Q: The target is a GIY-YIG domain-containing protein from an Alphaproteobacteria bacterium.

Target sequence: MQEHVYWVYILFDTRAGETYIGVTNDLKRRVFEHKMELISGFTKDKHIHKLGYYEEYKYIDNAIAREKALKKWKRAWKYRLIESMNPEWKDLASDLDEYIANVSGV

Starting nanobody: EVQLQASGGGLVQPGGSLRLSCAASGITSRIIELSWYRQAPGKQREVVATILSDGVPLYQDSVEGRFTISRDMAKNTVYLQMNSLKPEDTAVYFCNALVVGGFYSNYWGQGTQVTVSS

Folding the sequences together gives this model.
């Protein structure tokens, strides 16, 4: 595979709760790693592991710039952004395969 | 190629008003988010207002009630109506568009100077 894909994503613990913003080249694996860290008690901070929102980028510099911008957003703004894709605050990790198939299939 | 052209800046007295416009050209993808940022001398660029794809506007606390973001989707143009301007609003103002067509992409306009002084 020569083409690279990058993801900006937002994790959450509860509706209107704590959030975590990251960049990765493998969203499914990264979300799985966050969930494994929670289960093992590996991270002691937020226990933030549900996938609330994501954006797919072709170029890493654009993904990094977006991540930095979102980290400066107010909490309420991040909640509205999540709701624009995920109004019911579901854990989108269970839908990743379906979402990817729909985007690439059409 | 997507290009953003911001205009409408100028010199005004405190209490005055300005209307910024940002016209996007070359848009072939769906617009997700349109935003205004500003950068004062010696400060980091900060978001001022954002309008999301569902039309909901979001404002920085320091401008809420004074500034109004709006959009004309037929013209791919975002506006910032700035009322009750204060010297603290002096900055270069930039527009930004987030679009998606398979991949997400951000585009920045050139800045337009807003100066509020007595």
């Amino acid at each position: 595979m020569q083409e690279h894909v990058y993801w900006v994503y937002i994790l959450f613990d509860t509706r209107a709760g704590e959030t975590y913003i990251g960049v990765t080249n493998d969203l499914k694996r990264r979300v799985f790693e966050h969930k494994m860290e929670l289960i093992s008690g590996f991270t002691k901070d937020k226990h933030i592991h549900k996938l609330g929102y994501y954006e797919e980028y072709k170029y890493i510099d654009n993904a990094i710039a977006r991540e930095k911008a979102l980290k400066k957003w107010k909490r309420a703004w991040k909640y509205r952004l999540i709701e624009s894709m995920n109004p019911e605050w579901k854990d989108l990790a269970s839908d990743l395969d379906e979402y990817i198939a729909n985007v690439s299939g059409v | 190629e997507v290009q953003l052209q911001a205009s409408g800046g100028g010199l005004v007295q405190p209490g005055g008003s300005l209307r910024l416009s940002c016209a996007a050209s070359g848009i072939t993808s769906r617009i997700i988010e349109l935003s205004w940022y500003r950068q004062a001398p010696g400060k980091q660029r900060e978001v001022v207002a954002t309008i999301l794809s569902d039309g909901v506007p979001l404002y920085q606390d320091s401008v809420e009630g004074r500034f109004t973001i709006s959009r004309d989707m037929a013209k791919n143009t975002v506006y910032l109506q700035m009322n009750s301007l204060k010297p603290e609003d002096t900055a270069v103002y930039f527009c930004n568009a987030l679009v998606v067509g398979g991949f997400y992409s951000n585009y920045w306009g050139q800045g337009t100077q807003v100066t509020v002084s007595s």

A: All structures and changes in binding here are computed predictions, not laboratory measurements.

Q: Numbering each chain sequentially, the first trial changes the nanobody's D to E at position 54 in CDR2 and F to W at position 103 in CDR3. What happens?

A: The pair is predicted to destabilize the complex, so the starting nanobody remains the working design. Position 54 trades a glancing contact with target R80 for one with S84. The tryptophan lies against target V5, E56, Y57 and K58, just as the phenylalanine does, so its larger ring gains no new packing partner. Neither mutation can be blamed alone.

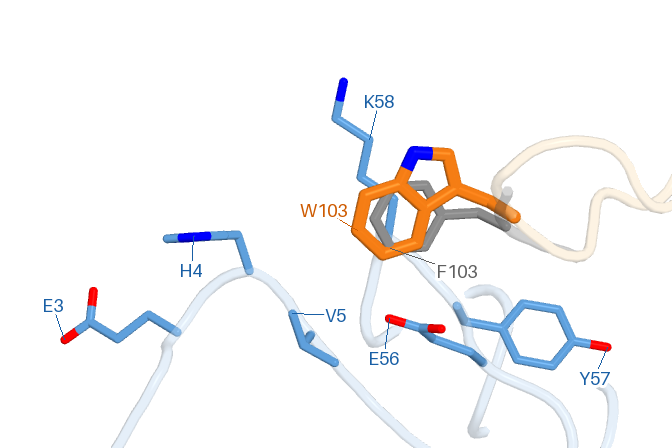
F to W at position 103 beside target V5, E56, Y57 and K58, with the old side chain gray, the new one orange and target residues blue. The close-ups each come from a single predicted structure, whose polar contacts are dashed; the text counts only contacts that most of the models share.

Q: What about L to Y at position 52 with L to I at position 58, both in CDR2?

A: This is expected to hurt, and both leucines stay. The tyrosine keeps the packing against target R80 and L81 and adds a hydrogen bond to the backbone of W77, while the isoleucine still meets target W77 and R80. These contacts do not explain the decline.

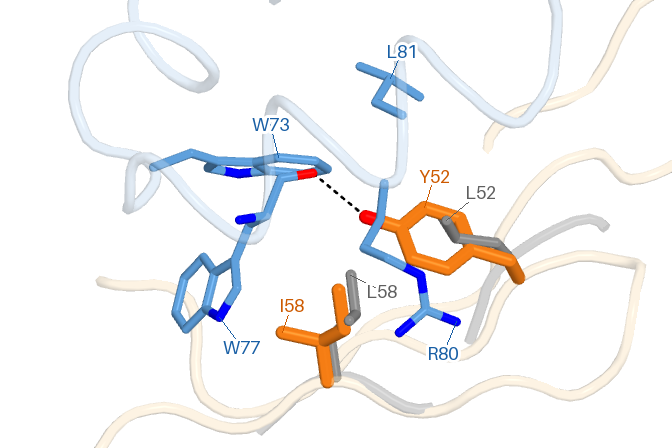
L to Y at position 52 and L to I at position 58, with target W73, W77, R80 and L81.

Q: And F to G at position 103?

A: It is predicted to be severely damaging and is dropped. The phenylalanine covers target V5, E56, Y57 and K58, whereas the glycine cannot be placed reliably. Removing the ring probably costs a broad packing surface and may also loosen CDR3.

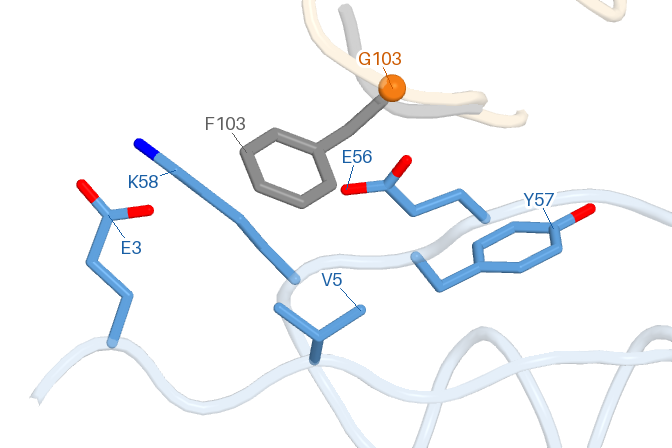
F to G at position 103, with target V5, E56, Y57 and K58.

Q: How does N to F at position 106, in CDR3, fare?

A: It is predicted to stabilize the complex and joins the working design. The asparagine only grazes target Y57. The phenylalanine rests against A65, R66 and A69 on a target helix and makes a backbone hydrogen bond to N62. Binder Y37 also gains contact with target A69, and binder L52 with target W73. The small alanines plausibly leave a nonpolar surface that a ring can cover.

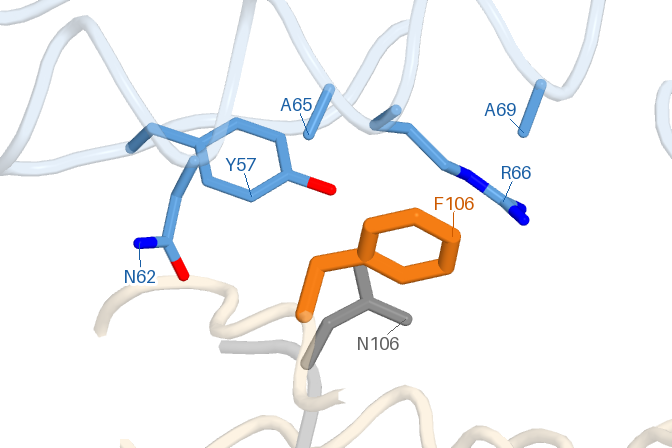
N to F at position 106, with target Y57, N62, A65, R66 and A69.

Q: Next door, what does S to L at position 105 do?

A: The calculation disfavors it, so serine stays. The serine brushes target Y57 and N62, while the leucine reaches target Y59. Binder F106 gains packing against target N62, but binder L52 loses target W73. The added bulk may shift the fit elsewhere.

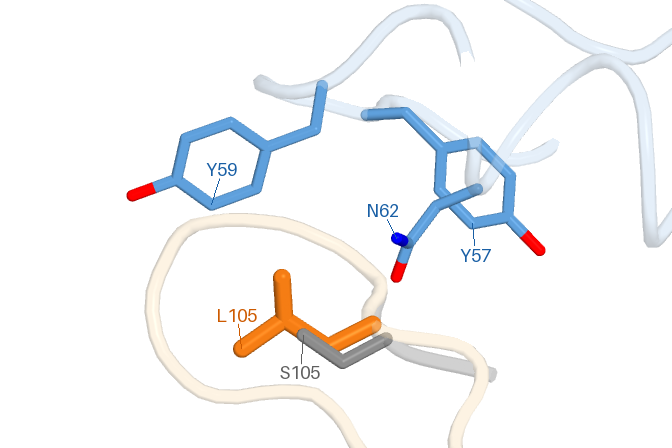
S to L at position 105, with target Y57, Y59 and N62.

Q: What about G to R at position 102, also in CDR3?

A: This variant is predicted to bind more tightly and becomes the working design. The glycine has no lasting contact, but the arginine forms a salt bridge with target E56 and leans on target V103. Its shape seems to suit the site, offering a positive tip to the acid and a long stem for packing.

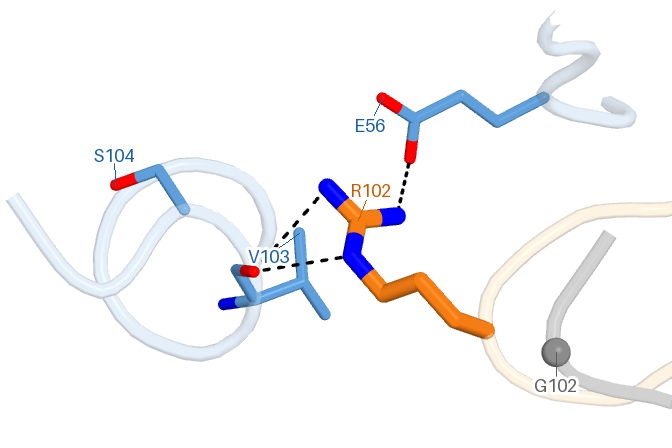
G to R at position 102, with target E56, V103 and S104.

Q: And Y to R at position 104, in the same loop?

A: It is expected to hurt badly, and the tyrosine is retained. Both residues lie along target E55, E56 and Y57 and hydrogen bond to E56, backbone to backbone. The new arginine forms a salt bridge with E56, but binder R102 loses its own and turns to target E3. Binder Y37 loses target A69, and binder F106 its hydrogen bond to target N62. The arginines may be competing for the same acid.

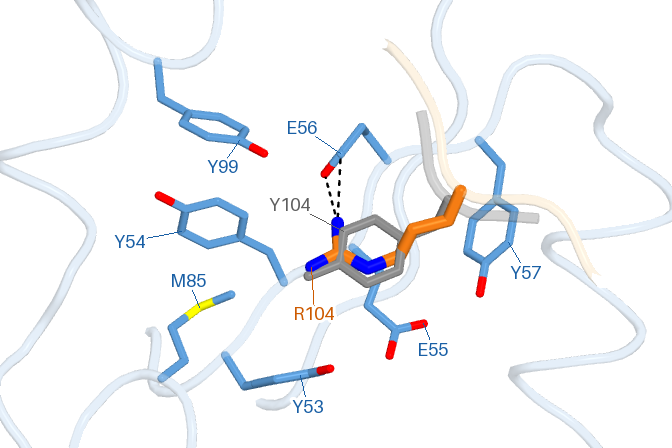
Y to R at position 104, with target E55, E56, Y57 and their neighbors.

Q: Back in CDR2, what comes of L to V at position 58?

A: It is predicted to destabilize the complex greatly, so leucine stays. Leucine spans target W77 and R80, while the shorter valine reaches only W77. The backbone hydrogen bond from binder Y59 to target K74 disappears, as does the packing of binder T50 against target W77 and binder Y37 against target A69. The leucine may help seat this whole face of the nanobody.

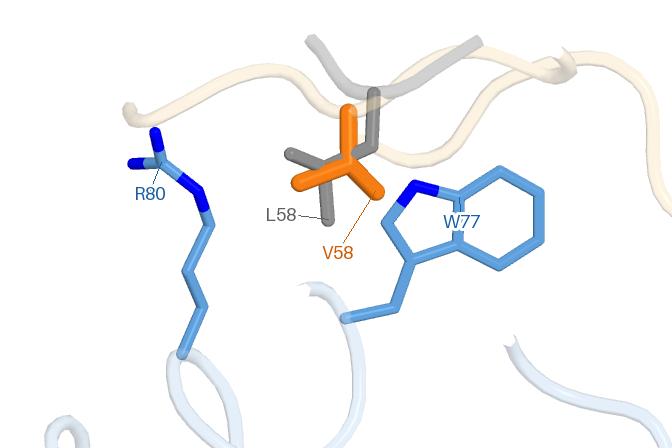
L to V at position 58, with target W77 and R80.

Q: How about D to N at position 54 together with V to K at position 100, in CDR3?

A: The pair is predicted to be advantageous, and both enter the working design. Neither old residue touches the target consistently. Now the asparagine sits against target S84 and the lysine skims target Y99. Binder F106 gains packing with target Y57 and N62, although binder Y37, Q44 and T50 lose their contacts with target A69, K72 and W77, respectively. Removing a negative charge near target E83 could help, as could adding a positive one, but the trial does not separate the mutations.

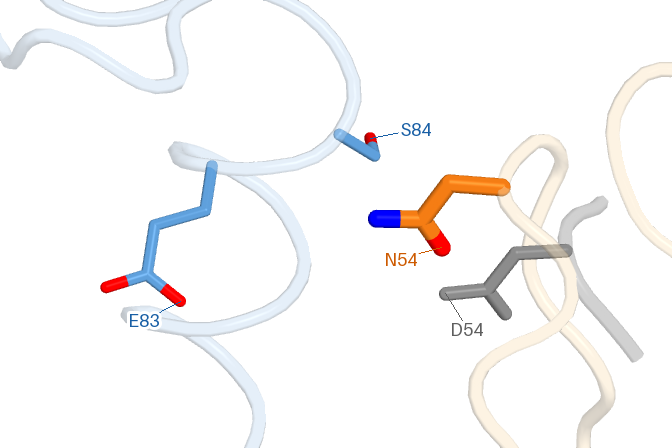
D to N at position 54, with target E83 and S84.

Q: What does Y to T at position 104 do?

A: It is predicted to be tolerated without a clear gain, so the working design keeps tyrosine. Threonine preserves the backbone pairing with target E56 and the packing against Y57. It gives up packing with E55 and E56 but adds a hydrogen bond to the E56 backbone, and binder K100 gains a salt bridge to that residue. These polar contacts may make up for the missing ring.

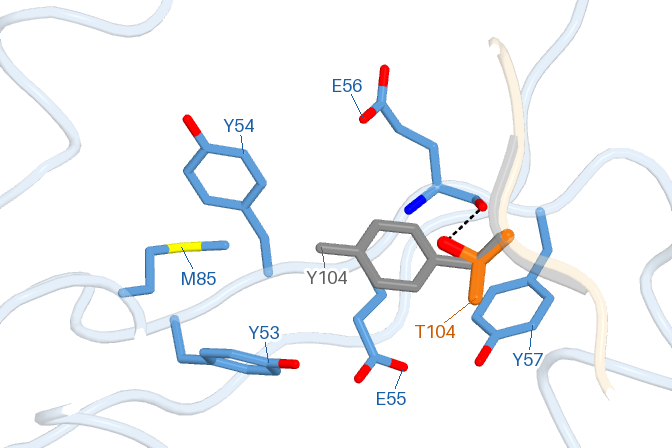
Y to T at position 104, with target E55, E56, Y57 and their neighbors.

Q: And L to G at position 58?

A: This variant is predicted to bind more weakly and is set aside. Glycine hardly reaches target W77 and R80, the leucine's partners, and binder N54 loses target S84. Binder T50 and V56 pick up contacts with target R80, and binder Q44 with target K72, apparently too little to replace the side chain.

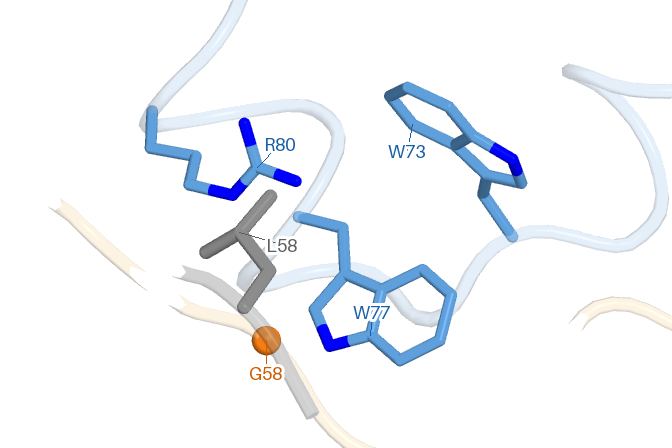
L to G at position 58, with target W73, W77 and R80.

Q: What about S to G at position 53, in CDR2?

A: The calculation is essentially indifferent, and serine stays. It makes only a faint contact with target S84, and glycine makes no persistent one, so there seems to be little to lose.

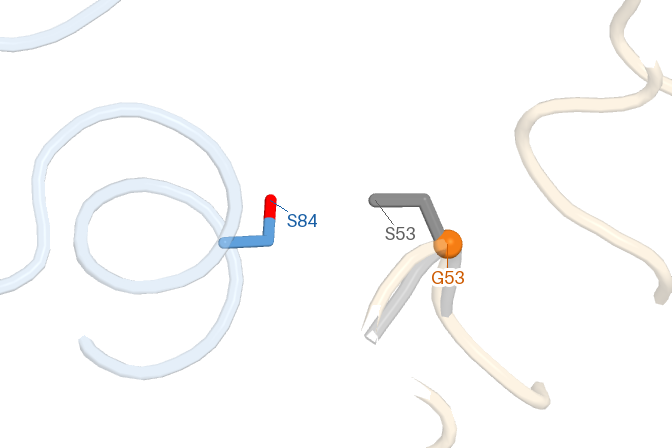
S to G at position 53, with target S84.

Q: How does L to T at position 58 fare?

A: It is strongly disfavored by the calculation and is not kept. Like valine, threonine holds target W77 but lets go of R80, and binder Y59 loses its backbone hydrogen bond to target K74. Binder V47 and N54 also part from target W77 and S84. New contacts, from binder V56 and P57 to target R80 and from binder E64 to target K74, do not compensate. Since valine and threonine cost more than glycine, branching close to the backbone may be a problem beyond lost reach.

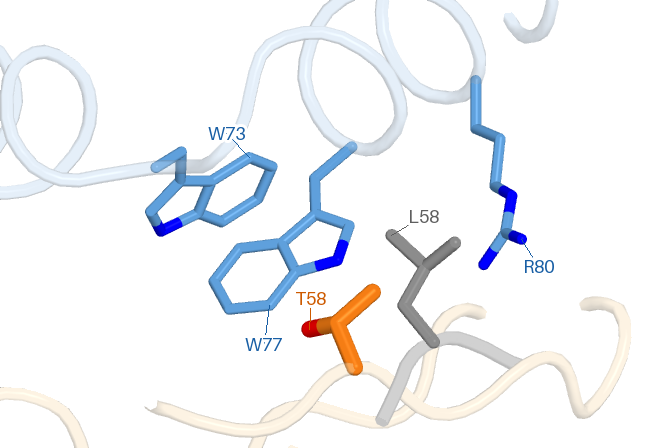
L to T at position 58, with target W73, W77 and R80.

Q: What happens with S to E at position 105?

A: It is expected neither to help nor to hurt, leaving the working design unchanged. Glutamate, like serine, only grazes target Y57, and its charge finds no partner. Binder V56 gains packing with target R80, and binder Y59 a backbone hydrogen bond to target W77, without evident benefit.

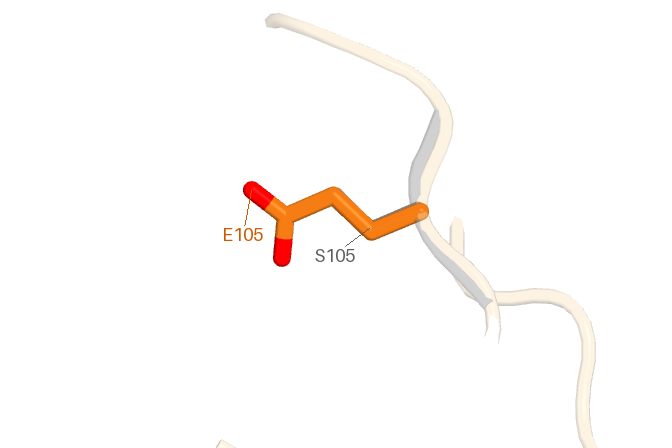
S to E at position 105, with no target residue near enough to be drawn.

Q: And S to N at position 53?

A: It is predicted to be neutral and is not carried forward. The serine's light touch on target S84 goes, while binder V56 settles against target R80. As with glycine, this suggests that the side chain here contributes little.

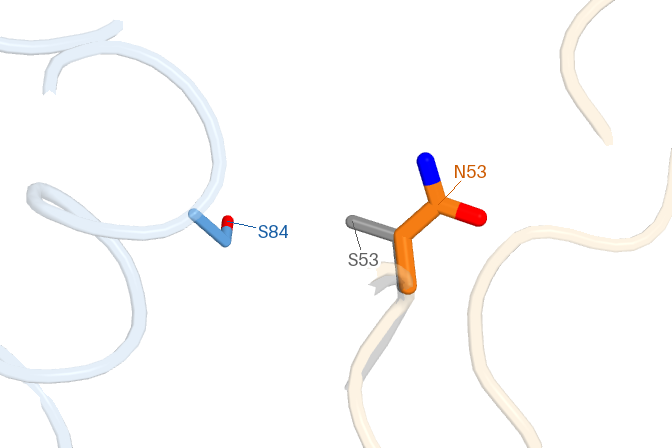
S to N at position 53, with target S84.

Q: What about L to Y at position 58 with R to T at position 102?

A: Together they are predicted to be highly damaging, and neither is kept. The tyrosine lies against target W73 and W77 instead of W77 and R80. The threonine loses the salt bridge and only brushes target E56 and V103. Binder V47, N54 and Y59 lose their contacts with target W77, S84 and K74, despite new salt bridges from binder K100 to target E56 and binder E64 to target K74. Either mutation, or both, could be responsible.

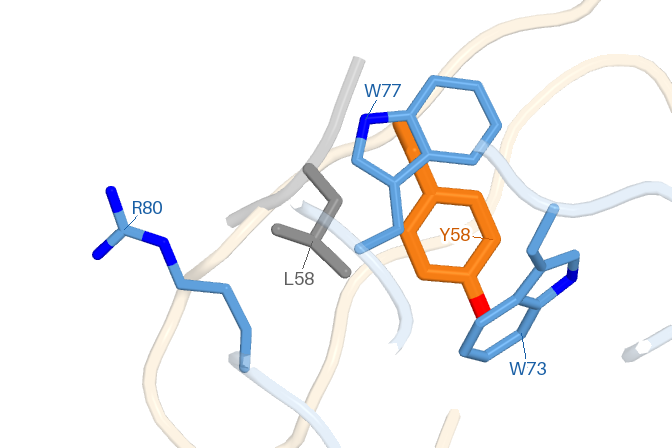
L to Y at position 58, with target W73, W77 and R80.

Q: Which design comes out best overall?

A: It carries D to N at position 54, V to K at position 100, G to R at position 102 and N to F at position 106. The calculation favors it by a wide margin over the start and models its interface with confidence.

Final sequence: EVQLQASGGGLVQPGGSLRLSCAASGITSRIIELSWYRQAPGKQREVVATILSNGVPLYQDSVEGRFTISRDMAKNTVYLQMNSLKPEDTAVYFCNALVKGRFYSFYWGQGTQVTVSS

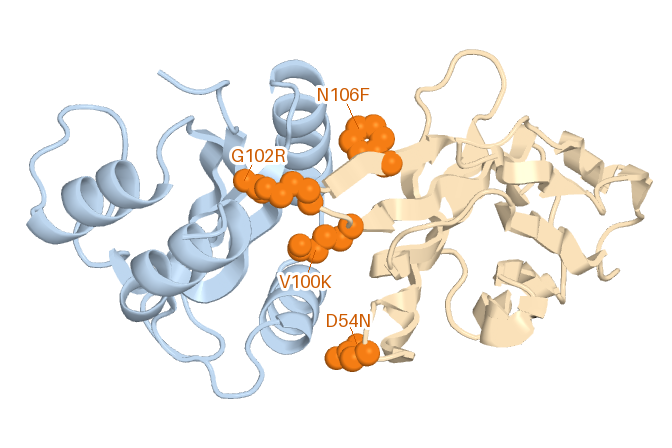
The whole final complex, with the target pale blue, the binder pale orange and the side chains that differ from the start as orange spheres.

Q: So what does this target want from a binder?

A: In the binder's CDR3, the predictions favor phenylalanine at 103 against target V5 and E56 to K58, phenylalanine at 106 beside target Y57 and N62, and arginine at 102 to pair with target E56. Position 104 bonds to the backbone of E56 and accepts tyrosine or threonine. In CDR2, they favor leucine at 58 across target W77 and R80. Asparagine at 54 and lysine at 100 are supported only as a pair. The modelled interface also keeps binder L52 against target R80 and L81, and salt bridges from binder E33 and D61 to target R66 and K74, though no trial isolates these.

The predictions argue against glycine at 103, arginine at 104, leucine at 105 and smaller residues at 58, especially valine and threonine. Position 53 looks permissive. Several disfavored variants add a hydrogen bond or salt bridge, so a new contact is best judged alongside whatever it displaces.